Side-chain swaps in a minibinder against dihydrofolate reductase

The binder covers a patch of dihydrofolate reductase, here from a neopteran insect, where strands and a short helix form a largely hydrophobic surface bordered by polar and charged loops. All structures and binding effects described here are computed, not measured.

Target sequence: MVLKFNVIAAVCEGGGIGANGTLPWKLKNEMAYFTKMTSKLPPGTEGKRNVVIMGRKTWDSIPLKYRPLQNRINVVISSTMESNDNSKDVMVFRSLSSALSALEMPPYSDFCADVWLIGGAALYTESLELPSCHRLYITKILKKFDCDTFFPPIPNRFTTIKVEDVPEEKQTENGIDYEYKVYEAASSP

Starting binder sequence: QRPRYARAVEAAYRAALRRFGGGMSERTRNQLDFYRIIFRDPKARFSPSSMIRRIKQLRRLARQRAR

The two are predicted to dock like this:
């Protein structure tokens, strides 16, 4: 069985996800939602941890005191980064495919629960093309920001679904409206 | 409390680095990094026999050579 994974992103009008290595918005409740969704363990996985996979630029964008992201196994995709060079508890894989392949086998499969891809743009683009990409958790920020980094177009095989733990109503914070949306990939034969 | 297991895991990890350094395969390094991370997690649940088995596996990985 192929390991399925989820993608999570906050995307503003026009597809923007970042500017100058940071977020152009400050949404504490949206950040809390990100933490909740990526940390929440599936039923029957007590004692395991979810995995967050990210690119080097995304890793570097996390303030030092908050990385590695707590209660989740942090994986960075990088061809040049060394895991022991930054004295952080982080795993480094040279490609997304090698990370996903490893995670579906022992010892990783014995201790890892859900897998979340959290950015950046290059990894989002690669992940949406994979048959193993299961769900896209997209926060749609209903305002345009001046961005230099963008989320890829969502392929037509992903359709909107309702998920019990995801609020359906419009959210408002700091004068910015946003909605949580979940897309799920069509079953493949 | 897990201070004795954490020290054993850290000691095994450091021994592997001394033994293999730059000759360690990516697969072996990734697994050693993973074991260090999960054994340091205070909320990870291991039975005593499971912890002993995983420490033995970590020691075996520390002795493997990249060739």
């Amino acid at each position: 069985m192929v390991l399925k994974f989820n993608v999570i992103a906050a995307v503003c009008e026009g597809g923007g996800i970042g500017a100058n290595g940071t977020l152009p918005w400050k949404l504490k409740n949206e950040m809390a939602y990100f933490t909740k969704m990526t940390s929440k363990l599936p039923p029957g996985t007590e004692g395991k941890r979810n995995v967050v996979i990210m690119g080097r630029k995304t890793w570097d964008s996390i303030p030092l005191k908050y990385r590695p992201l707590q209660n989740r196994i942090n994986v960075v995709i990088s061809s040049t980064m060394e895991s022991n060079d930054n004295s952080k508890d982080v795993m480094v894989f040279r490609s997304l495919s090698s990370a996903l392949s490893a995670l579906e086998m022992p010892p990783y499969s014995d201790f890892c629960a859900d897998v979340w891809l959290i950015g950046g743009a290059a990894l989002y683009t690669e992940s949406l093309e994979l048959p193993s990409c299961h769900r896209l958790y997209i926060t749609k920020i209903l305002k345009k920001f001046d961005c230099d980094t963008f989320f890829p177009p969502i392929p037509n095989r992903f359709t909107t679904i309702k998920v019990e733990d995801v609020p359906e109503e419009k959210q408002t914070e700091n004068g910015i409206d946003y909605e949580y949306k979940v897309y799920e990939a069509a079953s493949s034969p | 409390q897990r201070p004795r297991y954490a020290r054993a895991v850290e000691a095994a990890y450091r021994a592997a680095l001394r033994r293999f350094g730059g000759g360690m395969s990516e697969r072996t390094r990734n697994q050693l990094d993973f074991y260090r991370i999960i054994f340091r997690d205070p909320k990870a649940r291991f039975s005593p026999s499971s912890m002993i088995r995983r420490i033995k596996q970590l020691r075996r990985l520390a002795r493997q050579r990249a060739r």

The 67-residue binder meets this patch mainly through its second helix and the following loop. Each design is compared with the parent sequence, the best obtained up to that point. Swaps are always in the binder, and target residues are identified as such.

Carrying isoleucine in place of Glu26, lysine in place of Phe34 and tyrosine in place of Arg54, the first design is probably a far weaker binder than its parent, and has no reliable pose. Phe34 normally rests among target Ile73, Met91, Pro107, Tyr108, Phe111 and Cys112, a nonpolar setting that should suit a charge poorly. The design also forfeits Arg54's salt bridge to target Asp110, so blame cannot be assigned singly.

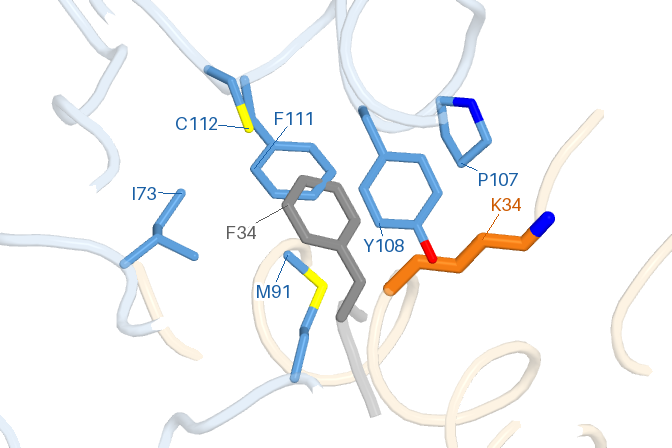
Lysine in place of Phe34 near target Ile73, Met91, Tyr108 and Phe111, with the old side chain gray, the new one orange and target residues blue. These views use one predicted model apiece and draw its polar contacts as dashes; the text counts only contacts that most of the models share.

According to the model, glutamine in place of Asn30, histidine in place of Gln31 and glutamine in place of Asp33 likely leave binding unchanged. Gln30 and Gln33 hydrogen-bond to the target backbone at Val92 and Val90, respectively, and both touch target Met91. Hydrogen bonds to target Ser83 and Tyr108 are lost, perhaps offsetting these gains. The parent stays.

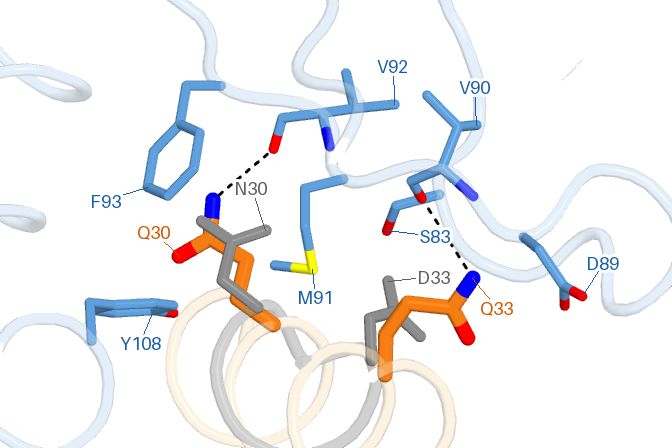
Glutamines in place of Asn30 and Asp33, with target Ser83, Val90, Met91 and Val92.

With glutamate in place of Arg29 and valine in place of Tyr35, much of the predicted affinity is lost, and no dependable pose emerges. Arg29 only grazes target Ser83 and Asn84, whereas Tyr35 lies against target Pro107. Losing that ring may matter, as may the charge reversal.

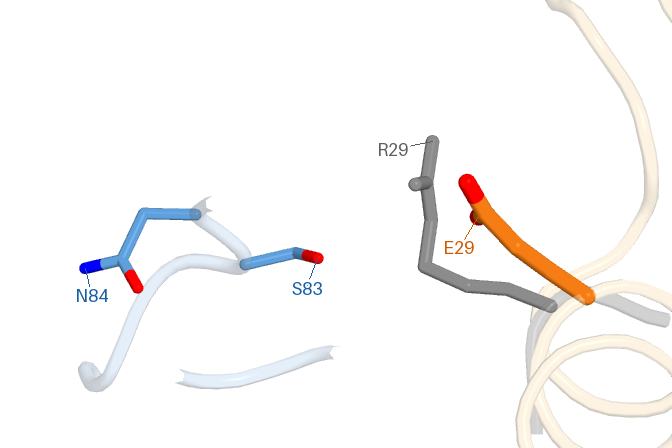
Glutamate in place of Arg29, with target Ser83 and Asn84.

In the model, asparagine in place of Arg29 with tryptophan in place of Asn30 seems to hurt binding badly, leaving the binder's placement uncertain. Asn30 sits against target Phe93, where a bulky indole may not fit, although the loss of Arg29 could also be responsible.

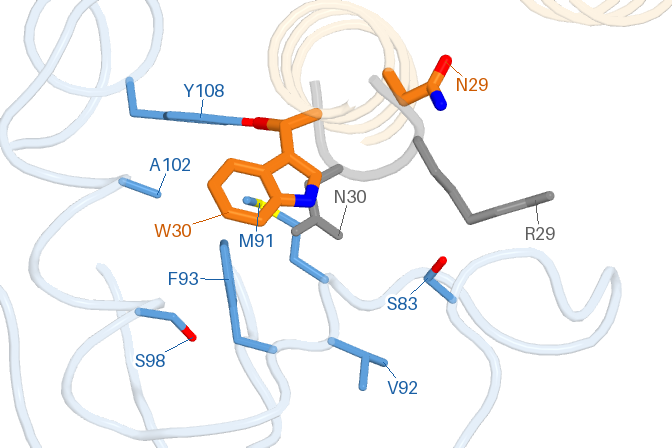
Asparagine in place of Arg29 and tryptophan in place of Asn30, with target Ser83, Met91, Phe93 and Tyr108.

Substituting glutamine in place of Asn30 and threonine in place of Ser47 is predicted to be about neutral for affinity. Gln30 keeps the contact with target Phe93 and again bonds to the target's Val92 backbone, while position 47 makes no lasting contact. The added bond brings no evident benefit, and the parent stays.

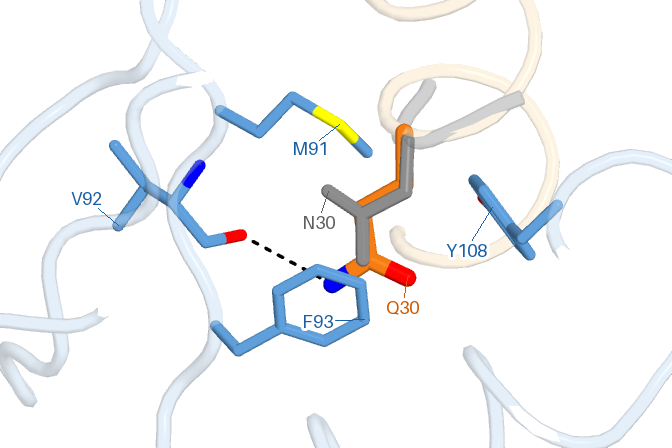
Glutamine in place of Asn30, with target Met91, Val92 and Phe93.

Carrying valine in place of Ile38, isoleucine in place of Ala44 and valine in place of Phe46, the binder is probably stronger than its parent. Both valines retain contact with target Phe111, and Ile44 leans on Phe111 and Arg49 of the target, where alanine hardly reached the surface. Branched aliphatic groups may fit well around this ring, though no swap is tested alone. This becomes the parent sequence.

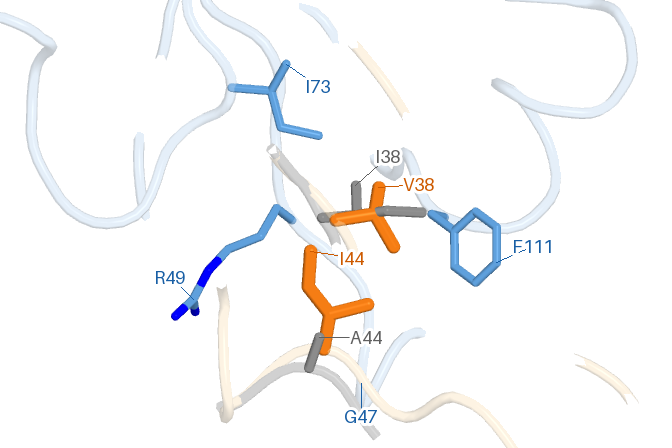
Valine in place of Ile38 and isoleucine in place of Ala44, with target Arg49, Ile73 and Phe111.

The model suggests that arginine in place of Gly22, glutamate in place of Ile37 and asparagine in place of Arg54 greatly diminish binding, and it finds no convincing pose. Gly22 has no regular target partner, but Ile37 lies against target Asp89 and Val90, where a carboxylate could be repelled. The bridge from Arg54 to target Asp110 is also given up.

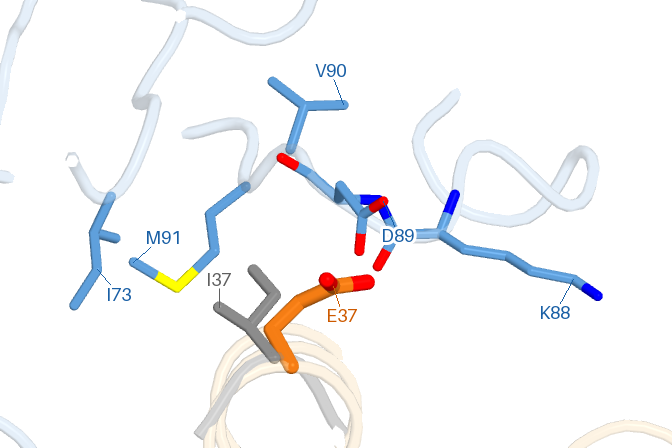
Glutamate in place of Ile37, overlaid on the parent's pose, with target Lys88, Asp89 and Val90.

As a result of histidine in place of Gln31 and glutamine in place of Asp33, predicted affinity rises. His31 trades a hydrogen bond to target Tyr108 for packing against both it and Pro107. Where Asp33 only brushed the surface, the longer, neutral Gln33 bonds to the target's Val90 backbone and touches its Met91. The pair was neutral alongside Gln30, but on a different parent, so the cause of the difference is uncertain. Both swaps enter the parent sequence.

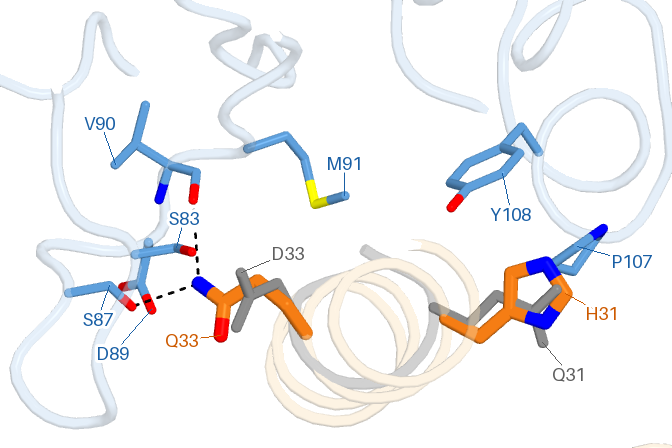
Histidine in place of Gln31 and glutamine in place of Asp33, with target Val90, Met91, Pro107 and Tyr108.

Tyrosine in place of Phe39 with arginine in place of Ser49 seems to hurt modelled binding. Neither position touches the target consistently, before or after. The effect may be indirect, since binder Arg40 comes near the like-charged target Lys88 and binder Arg54 leaves target Phe111.

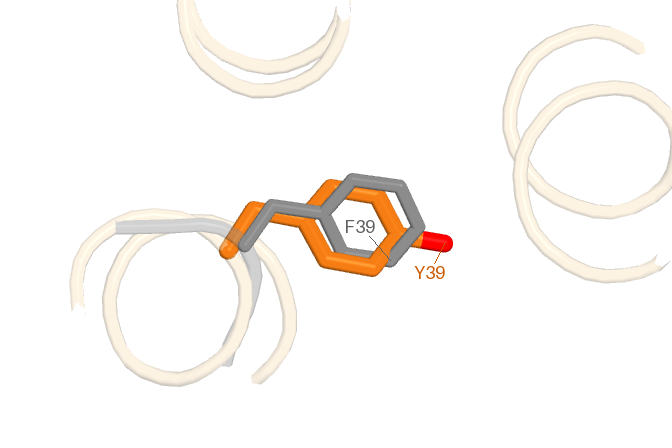
Tyrosine in place of Phe39, with no target residue close enough to be drawn.

Substituting glutamine in place of Asn30, tyrosine in place of Phe39 and glycine in place of Ala66 reduces predicted affinity. Gln30 keeps target Met91 and adds target Phe93 and the Val92 backbone, while the other two positions stay clear of the target. The contacts do not explain the decline.

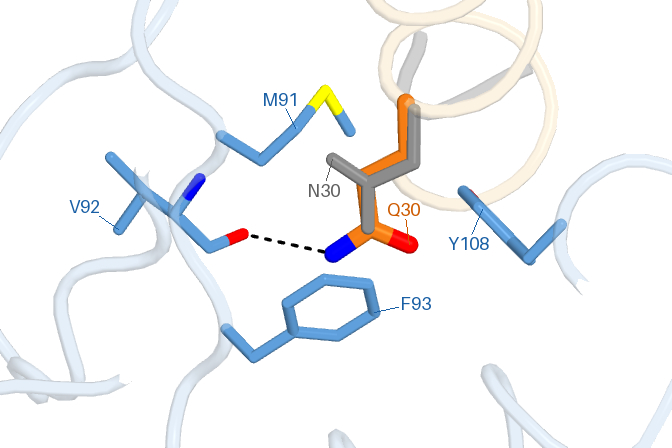
Glutamine in place of Asn30, with target Met91, Val92 and Phe93.

Carrying alanine in place of Glu10 and lysine in place of Arg29, the binder is probably weaker than its parent. Position 10 lies off the interface, and the side chain at 29 shifts from target Ser83 to Asn84, away from the like-charged target Arg94. New hydrogen bonds form along that target loop, but binder Asn30 loses target Met91, possibly a poor exchange.

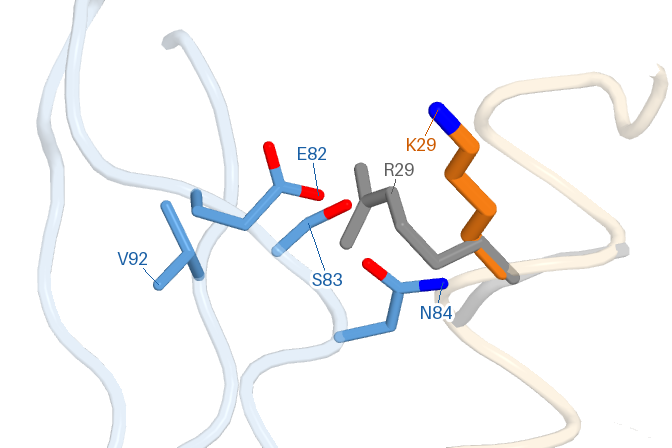
Lysine in place of Arg29, with target Ser83 and Asn84.

By the model's account, lysine in place of Glu26, arginine in place of Val38 and tyrosine in place of Arg54 likely diminish binding sharply, and no trustworthy pose remains. Arg38 would put a long, charged group where valine meets target Phe111, and Lys26 a positive charge near target Arg94. Either could be harmful, as could tyrosine at 54, which cannot form the bridge to target Asp110.

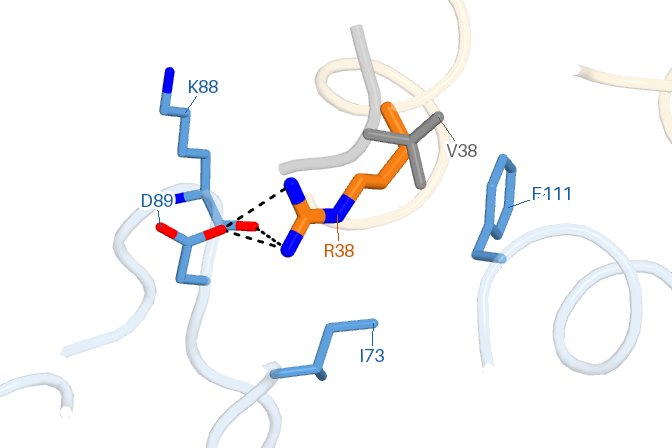
Arginine in place of Val38, with target Ile73, Asp89 and Phe111.

With arginine in place of Asn30, alanine in place of Arg54 and arginine in place of Lys56, predicted affinity falls. Arg30 exchanges target Met91 for target Phe93 and the Val92 backbone, and position 56 stays out of contact. Ala54 reaches neither Asp110 nor Phe111 of the target, but binder Arg53 takes over the salt bridge, which may cushion the loss.

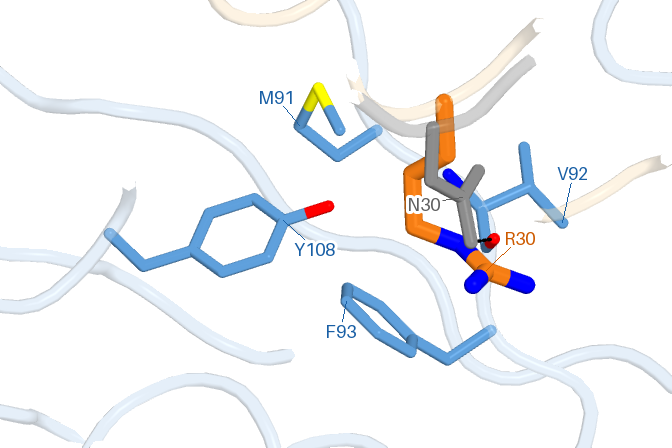
Arginine in place of Asn30, with target Met91, Val92 and Phe93.

Lysine in place of Arg29 with alanine in place of Arg54 appears to hurt binding in the model. Lys29 only skims target Ser83, against which the arginine rested, and Ala54 again gives up target Asp110 and Phe111. A new hydrogen bond from binder Tyr13 to the target's Asn84 backbone apparently does not compensate.

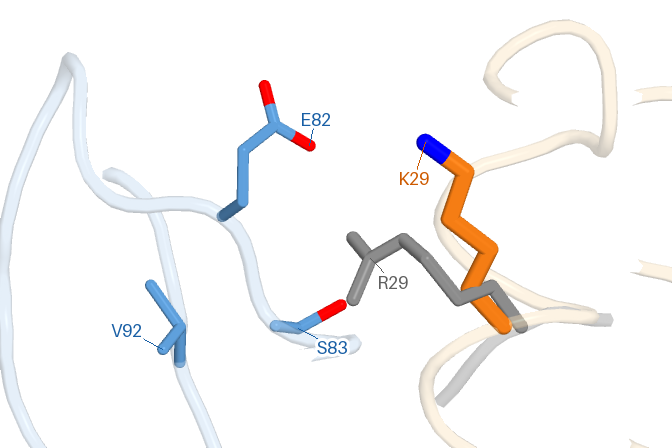
Lysine in place of Arg29, with target Glu82, Ser83 and Val92.

Substituting serine in place of Tyr13, lysine in place of Arg45 and alanine in place of Arg54 enhances predicted affinity. Ser13 drops a marginal contact with target Asn84 and Asp85, Lys45 preserves the backbone hydrogen bond to target Gly47, and Ala54 is again out of reach. The gain may arise elsewhere, as binder Glu26 settles against target Arg94 and binder Arg36 bonds to target Asn86. Arg54 thus appears dispensable in this setting, and the design becomes the parent sequence.

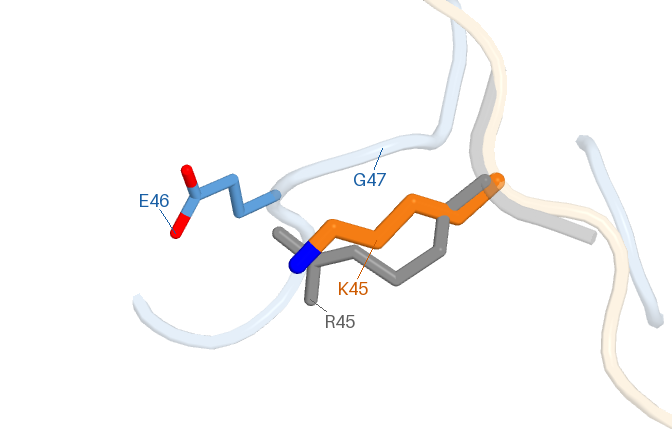
Lysine in place of Arg45, with target Glu46 and Gly47.

Carrying lysine in place of Arg29, glutamine in place of Asn30 and arginine in place of Ser49, the binder is probably weaker than its parent. Lys29 keeps target Asn84, and position 49 remains off the interface. Gln30 leaves target Met91 for target Phe93 and the Val92 backbone, while binder Glu26 loses target Arg94, a rearrangement that may account for the decline.

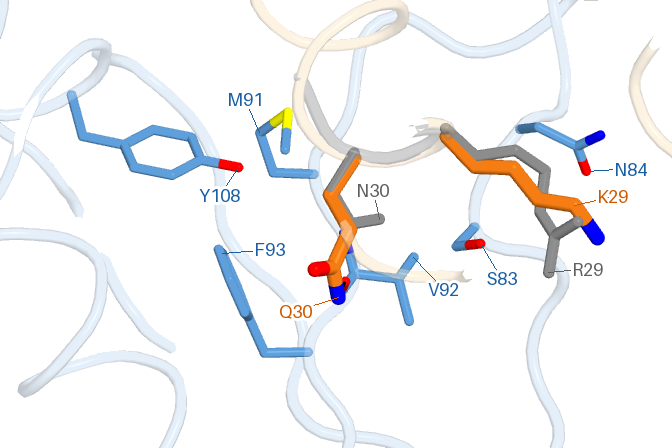
Lysine in place of Arg29 and glutamine in place of Asn30, with target Asn84, Met91, Val92 and Phe93.

The best design overall carries Ser13, His31, Gln33, Val38, Ile44, Lys45, Val46 and Ala54. It has a confidently modelled interface and is predicted to bind far better than the starting binder.

Final binder sequence: QRPRYARAVEAASRAALRRFGGGMSERTRNHLQFYRIVFRDPKIKVSPSSMIRAIKQLRRLARQRAR

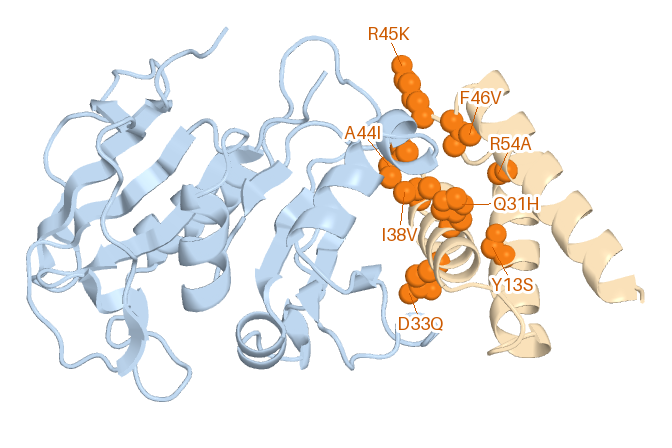
The final complex, with the target pale blue, the binder pale orange and side chains that differ from the start as orange spheres.

The predictions favor a hydrophobic center on the binder: Phe34 among the target's nonpolar residues, His31 and Tyr35 on target Pro107, Ile37 by target Val90 and Met91, and Val38, Phe39, Ile44 and Val46 around target Phe111. Neutral Gln33 suits the exposed target backbone. At the rim they favor complementary charges, with binder Glu26 facing target Arg94, binder Arg36 and Arg40 facing target Asp89, binder Asp41 facing target Arg49, and binder Arg53 facing target Asp110.

Although every swap was tested in combination, the predictions argue against charges at binder positions 34, 37 and 38, and for keeping Arg29, since every design replacing it fares worse. They also favor the small Asn30, as no design with a larger residue there improves, even with an extra hydrogen bond.